Student: One phenylalanine on this target stands out: it sits in a loop, and several binder side chains gather around it. The target is a MoaF-like domain-containing protein from Bacteroidota, and the binder is a 69-residue helical minibinder. Here are the two starting sequences.
Target: MKNSLTGKTFLADLGAFKSELFFESENSLVFKIVDGGGPGEQGHTEKVQITISQVRPQVYMVAWKEATGATVTHIEDHENGILYSNATLPDGSFYPMKGTIRIL
Starting binder: MERELTPEEKRREAREAKREALRLLREIRRNGRRRRTIRELRRQARRVMRYGGGELSHGEAQAVLAALQ

This is the structural model for those sequences.
Amino acid sequence: MKNSLTGKTFLADLGAFKSELFFESENSLVFKIVDGGGPGEQGHTEKVQITISQVRPQVYMVAWKEATGATVTHIEDHENGILYSNATLPDGSFYPMKGTIRIL
Amino acid sequence: MERELTPEEKRREAREAKREALRLLREIRRNGRRRRTIRELRRQARRVMRYGGGELSHGEAQAVLAALQ
């Protein structure tokens, strides 16, 4: 199934931490942590396998597991530019947040 | 006048700060949001940002930010 996110890059903004999300394929995404104050030459970049479901036109649920064992589930409302993100760390701690998402 | 850290020294500082920040997140989960622990987490988060904000994964960065809210 082809989705409208593939081949595009978005900025996910949760405040002090932001990430660029490149939807590399129907089943993969490369994120890059971008911050406004870090001195590094290059932010952390990681390719992850994603599960993606279209909830409605322009609204997607996107989920993945990171190499650290953390999981992330997004509801990405690309119509209104709204992001809901749930992160769960390997110890089971749970961090729900709301932010914005826009195309780059 | 203090000398600037080399890129490798900065990476080492950021990795140490990341390690400590994650330990403090576990402490918050176990013992609650004690004032001393939140203050120390904020300090370590600031160190990560200063010396290599990209050492945290997406989920890890989100966790630190949420805990400091």

Tutor: That residue is the target's Phe17. In the starting model the binder's Met49, Leu56, Ala61 and Leu65 all rest against it. Farther along, the binder's Arg29 forms a salt bridge with the target's Asp91, and its Ser57 and Gly59 hydrogen-bond to the target's Glu66. Keep in mind that the structures are modelled and the effects on binding, however reasonable they look, are only predictions.

Student: Let me start with S57Y. Ser57 sits in the binder's loop just before helix 3 and hydrogen-bonds to the target's Glu66. Is the S57Y candidate going to bind the target worse?

Tutor: Yes, worse, by prediction, so the working design stays as it is. The model doesn't settle on a placement for Tyr57 that can be trusted, so its new contacts are unknown. My inference is that a bulky aromatic ring suits this spot less well than a small hydroxyl side chain.

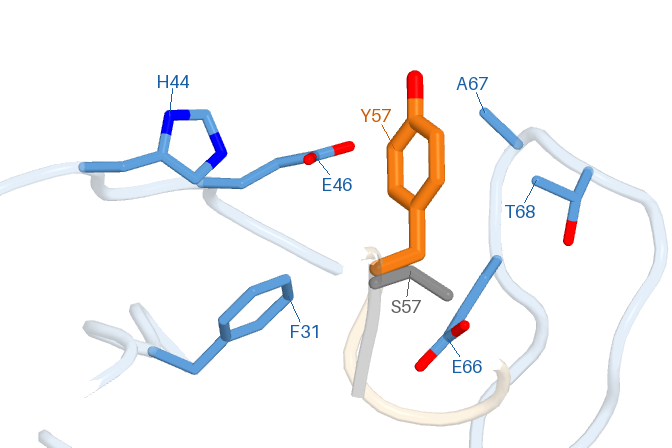
S57Y in close-up, with the old side chain in gray, the new one in orange and target residues including Phe31, Glu46 and Glu66 in blue. In every panel, a dashed line is a polar contact in that particular model; the text follows the consensus of the predictions, so the two can differ.

Student: Next is M49L, in helix 2, where Met49 lies against the target's Phe17. I'm curious whether M49L leaves the target bound more firmly than the working design does.

Tutor: No, about as firmly, according to the prediction, and the change isn't kept. Leu49 still touches Phe17 and also reaches the target's Asp35, while the binder's His58 picks up Val72 and a hydrogen bond to His74. One greasy side chain replaces another of similar size, which probably explains the small effect.

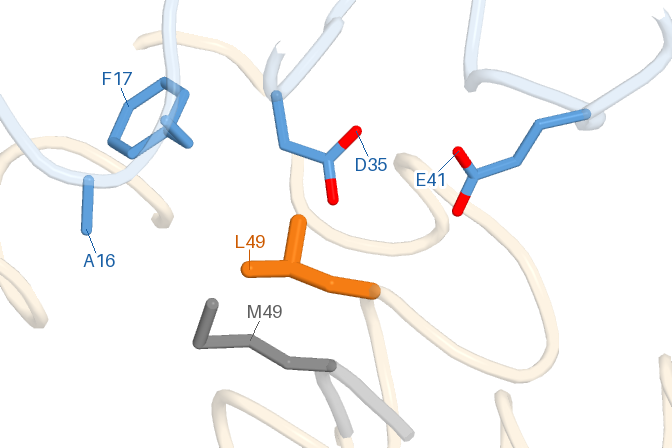
M49L in close-up, with the target's Ala16, Phe17, Asp35 and Glu41.

Student: Then G59K. Gly59, early in helix 3, has no side chain, but its backbone hydrogen-bonds to the target's Glu66. Would you expect G59K to loosen this binder's hold on the target?

Tutor: Yes, the predicted hold loosens badly, and Gly59 stays. No reliable position emerges for the lysine. Its positive charge might have been expected to suit Glu66, so the likelier problem is the length of the new side chain in a place that had none.

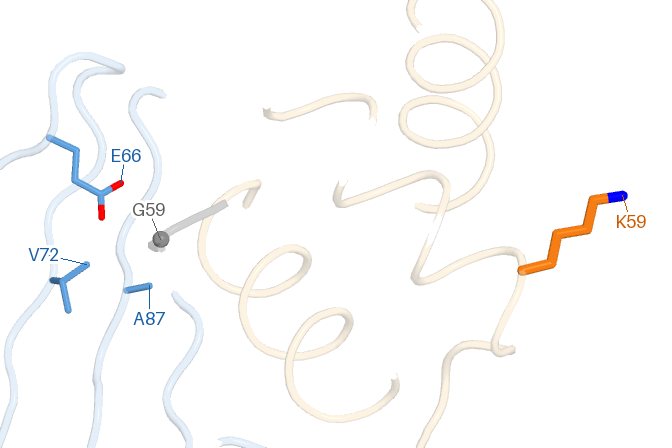
G59K in close-up, the variant laid onto the earlier design's pose, with the target's Glu66, Val72 and Ala87.

Student: What about Q62F? Gln62 is in the middle of helix 3. It touches the target's Leu14, Ser85, Ala87 and Met97, and its side chain hydrogen-bonds to Ser85 and to the backbone of Ser85 and Tyr95. Does the Q62F candidate bind the target worse?

Tutor: Yes, far worse in the prediction, so glutamine remains. The model can't place Phe62 with confidence. Phenylalanine can't make a glutamine's side-chain hydrogen bonds, and it is bulkier. Either could contribute, and this candidate can't separate them.

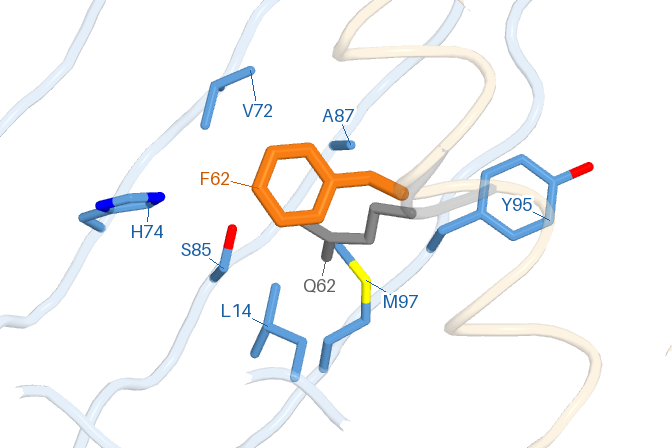
Q62F in close-up, with target residues including Leu14, Ser85, Ala87, Tyr95 and Met97.

Student: Now L65A, one turn further along helix 3. Leu65 rests on the target's Leu14, Ala16, Phe17 and Met97. I'd appreciate your insight: does L65A leave the target bound more firmly than the working design does?

Tutor: Yes, much more firmly, as predicted, and L65A is carried forward. Ala65 keeps Leu14 and Met97 but gives up Ala16 and Phe17. Elsewhere, the binder's Met49 reaches Val34, and His58 gains Val72 and a hydrogen bond to His74, while Glu60 loses Thr68 and Gln62 loses Leu14. Perhaps the smaller side chain lets its neighbours settle better, though the contacts alone don't account for so large a gain.

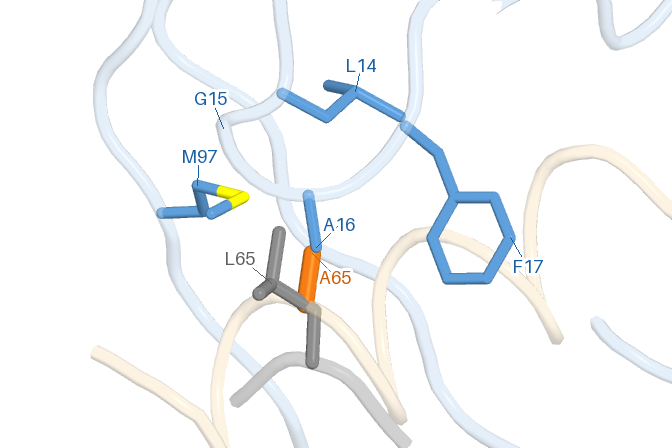
L65A in close-up, with target residues including Leu14, Ala16, Phe17 and Met97.

Student: With Ala65 in place, Gln62 comes up again, this time as Q62T. It still packs against the target's Ser85, Ala87 and Met97 and keeps its hydrogen bonds to Ser85 and to the backbone of Ser85 and Tyr95. Would Q62T loosen the hold?

Tutor: No, the hold is predicted to tighten, and Q62T joins L65A in the working design. Thr62 keeps all three packing contacts but none of the hydrogen bonds. Among the neighbours, Leu25 now touches the target's Tyr95, His58 packs against His74, and Gln69 hydrogen-bonds to the backbone of Lys98, while a backbone pairing between Gly54 and His44 disappears. Threonine is smaller and less polar than glutamine, so it may be easier to bury here.

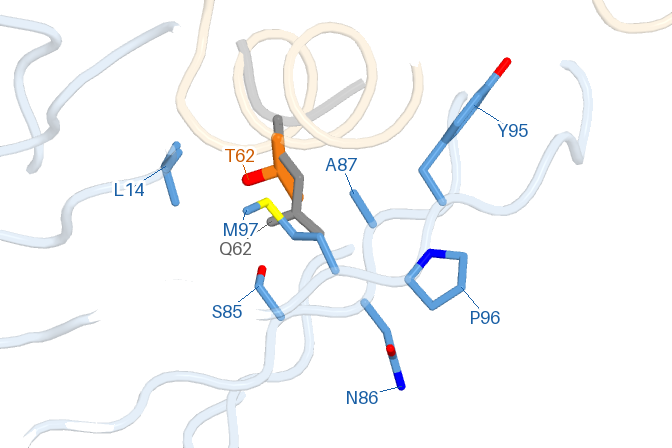
Q62T in close-up, with target residues including Ser85, Ala87, Tyr95 and Met97.

Student: Back to helix 2 with M49I. Met49 now touches both Phe17 and Asp35 of the target. Is the M49I candidate going to bind worse?

Tutor: No, about equally well, the prediction says, so methionine stays. Ile49 keeps both contacts, and the backbone pairing between the binder's Gly54 and the target's His44 returns. The new side chain is also greasy and only a little smaller, so a near tie is no surprise.

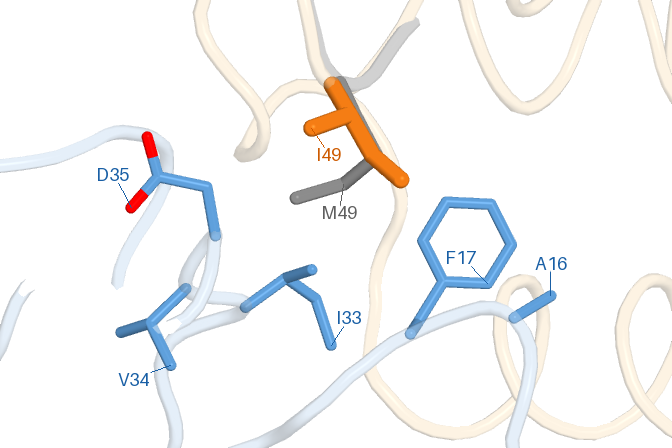
M49I in close-up, with target residues including Phe17, Ile33, Val34 and Asp35.

Student: Next, A65Y, at the position that went from leucine to alanine. Ala65 touches the target's Leu14 and Met97. Does A65Y give a firmer grip than the working design?

Tutor: No, a far weaker one, by prediction, and Ala65 stays. Tyr65 does reach the target's Ala16, Phe17 and Met97, but it loses Leu14. His58 and Thr62 move onto Phe17 as Ala45, Met49 and Leu56 come off it. The large ring probably crowds out side chains that were already using that phenylalanine.

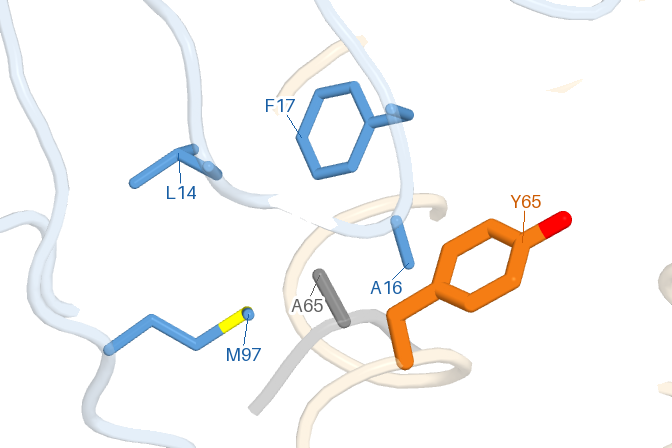
A65Y in close-up, with the target's Leu14, Ala16, Phe17 and Met97.

Student: E55Q is in the loop before helix 3. Glu55 makes only slight contact with the target's His44. Would you expect E55Q to loosen the hold?

Tutor: Yes, and by a lot in the prediction, so the glutamate is kept. Gln55 lightly touches Gln42 and His44, and Gly54 regains its backbone pairing with His44. Against that, the binder's Ala45 loses Phe17, Met49 loses Asp35 and Ala61 loses Ile33. The change removes a negative charge, which may matter, but these contacts don't explain so steep a drop.

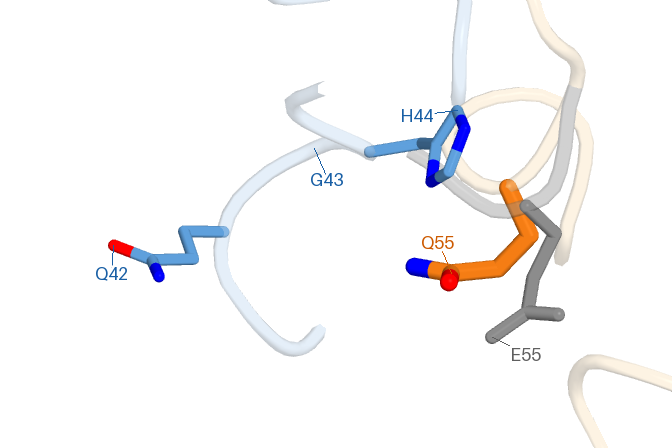
E55Q in close-up, with the target's Gln42, Gly43 and His44.

Student: Toward the end of helix 3 there's A66I. Ala66 rests against the target's Tyr95. Is this candidate going to bind worse?

Tutor: Yes, worse, according to the prediction, and alanine stays. Ile66 touches more of the target: Tyr95, Pro96 and Met97. But Leu25 lets go of Tyr95, and Gln69 loses both Met97 and its hydrogen bond to the backbone of Lys98. The added bulk may be displacing those neighbours.

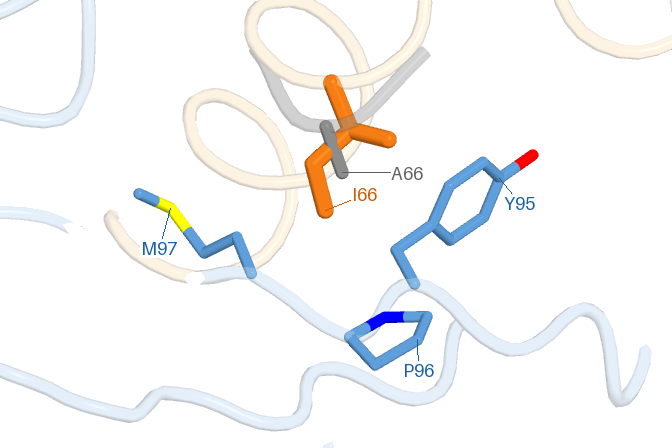
A66I in close-up, with the target's Tyr95, Pro96 and Met97.

Student: Then G54I, in the loop. Gly54 lightly touches the target's Ile33, Gly43 and His44. I'm wondering whether G54I holds the target more firmly than the working design.

Tutor: No, just about as firmly, as predicted, so the glycine is retained. Ile54 brushes Gln42, Gly43 and His44. Gly53 gains a backbone pairing with His44, while Ala61 loses Ile33. The side chain adds only light contact, which fits the small effect.

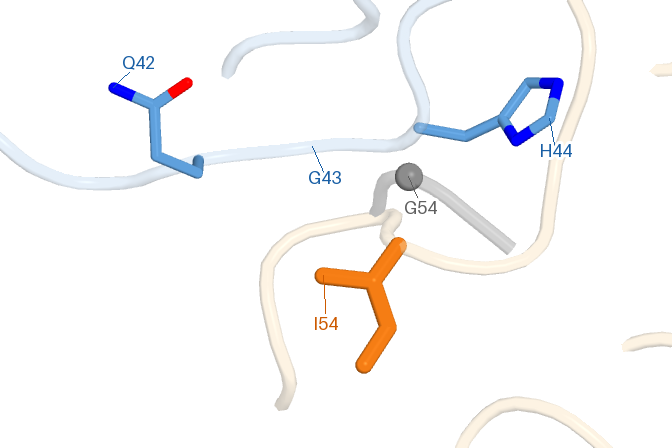
G54I in close-up, with the target's Gln42, Gly43 and His44.

Student: M49Q puts a polar side chain where Met49 packs against the target's Phe17 and Asp35. Does that loosen the hold?

Tutor: No, the predicted hold is essentially unchanged, and Met49 stays. Gln49 still packs against Phe17 and hydrogen-bonds to the backbone of Ala16, though it leaves Asp35. Gly54 also pairs with His44 again. The new hydrogen bond may make up for the less greasy side chain.

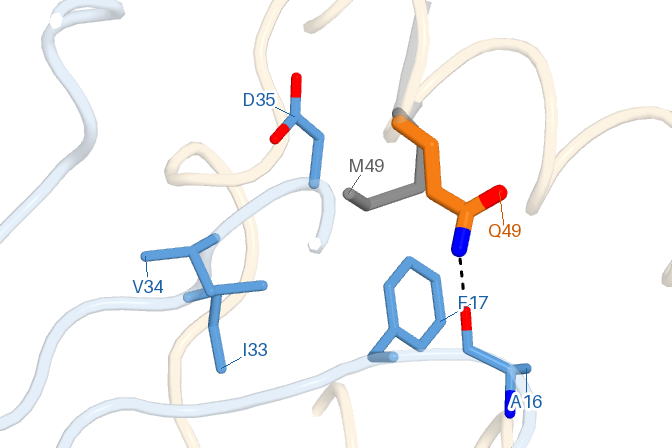
M49Q in close-up, with target residues including Ala16, Phe17 and Asp35.

Student: A66G trims the alanine that rests on the target's Tyr95. Is the A66G candidate going to bind worse?

Tutor: No, about equally well, in the prediction, and the working design doesn't change. Gly66 only grazes Pro96 and Met97, but the binder's Ala67 takes up contact with Tyr95, and Gly54 pairs with His44. Alanine's side chain is small to begin with, so there is little to lose.

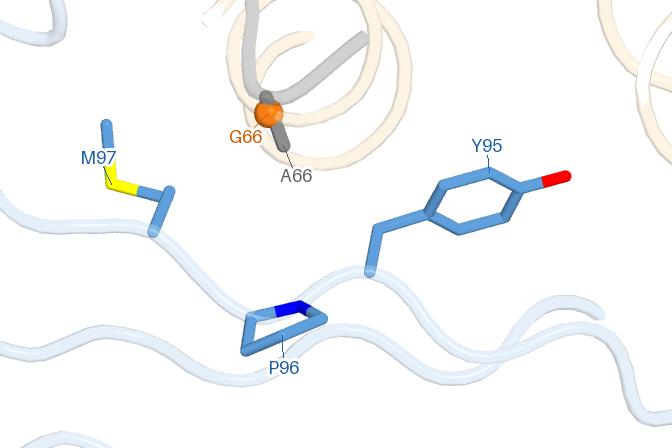
A66G in close-up, with the target's Tyr95, Pro96 and Met97.

Student: Position 54 again, with G54L. The glycine has those light contacts with the target's Ile33, Gly43 and His44. Does G54L bind more firmly than the working design?

Tutor: No, less firmly, by prediction, so Gly54 remains. Leu54 skims Gly37, Glu41, Gln42, Gly43 and His44. Ala61 loses Ile33, and Gln69 loses its hydrogen bond to the backbone of Lys98. Isoleucine is about the same size and came out level, so bulk alone can't be the reason, and the contacts don't settle it.

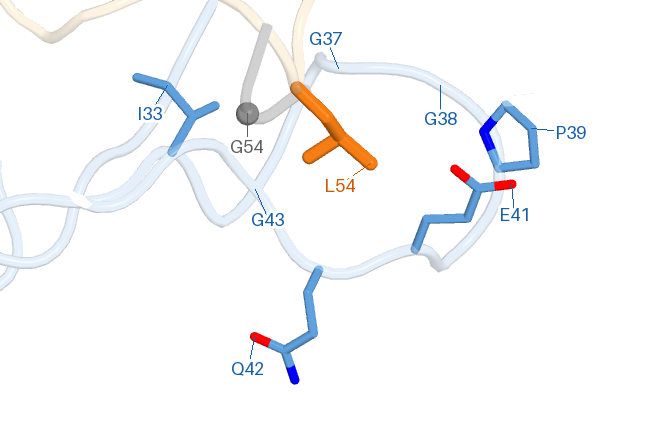
G54L in close-up, with target residues including Ile33, Gly37, Glu41, Gln42 and Gly43.

Student: S57Q returns to the serine that hydrogen-bonds to the target's Glu66 and now also packs against Phe31. Would you expect S57Q to loosen the hold?

Tutor: Yes, severely, the prediction says, and serine stays. Gln57 hydrogen-bonds to the target's Glu46 and Thr68 and packs against Glu66 and Thr68, but the contact with Phe31 and the hydrogen bond to Glu66 are gone. His58 also loses Leu14. As with tyrosine, a larger side chain seems a poor fit here, even one that finds new hydrogen bonds.

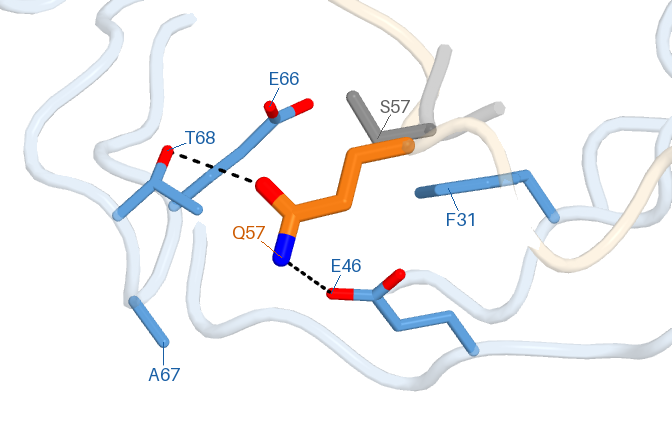
S57Q in close-up, with target residues including Phe31, Glu46, Glu66 and Thr68.

Student: And E60A, in helix 3? Glu60 lightly touches the target's Glu66, Thr68 and Leu89. Is this candidate going to bind worse?

Tutor: Yes, worse, as predicted, so the glutamate is kept. Ala60 brushes only Leu89, and His58 loses Leu14, although Gly54 pairs with His44. The shorter side chain can't keep the light contacts with Glu66 and Thr68, which may be part of the cost.

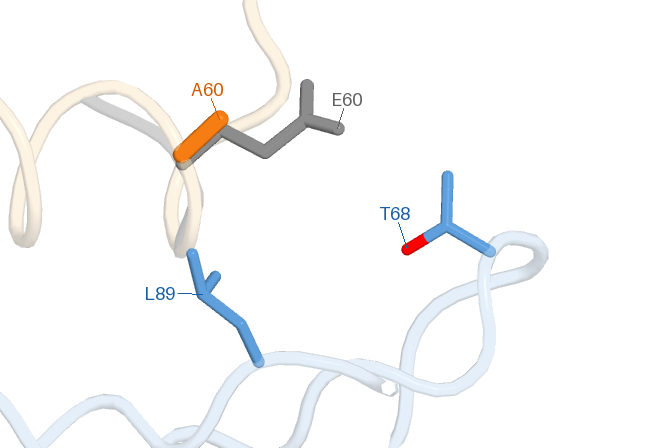
E60A in close-up, with the target's Thr68 and Leu89.

Student: So which design comes out on top?

Tutor: The one carrying L65A+Q62T, predicted to bind far better than the starting design.
Final binder: MERELTPEEKRREAREAKREALRLLREIRRNGRRRRTIRELRRQARRVMRYGGGELSHGEATAVAAALQ

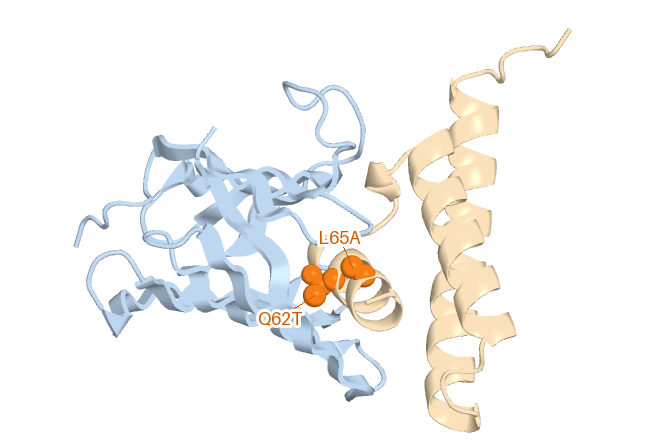
The whole final complex, target in pale blue and binder in pale orange, with the side chains that differ from the start shown as orange spheres.

Student: What does this target want from a binder, then?

Tutor: The predictions favor small side chains along much of helix 3. At 65, alanine beats leucine and tyrosine against the target's Leu14 and Met97. At 62, threonine beats glutamine beside Ser85, Ala87 and Met97, and phenylalanine does badly, though that was tried while Leu65 was still present. At 66, alanine or glycine serves, while isoleucine costs binding.

Near Glu66, they favor serine at 57 and glycine at 59, and every larger replacement tried there is predicted to hurt. Glutamate is worth keeping at 55 and 60, although the reason at 55 is unclear.

Phe17 wants company, but position 49 is forgiving: methionine, leucine, isoleucine and glutamine come out about level. At 54, glycine or isoleucine is acceptable and leucine is not. His58, which meets Phe31, Trp64 and His74, and Arg29, which pairs with Asp91, look important in the model, but no change tests either one.

What to avoid is bulk added just to gain contacts. Tyr65, Ile66 and Gln57 all find new ones, and all are predicted to bind worse.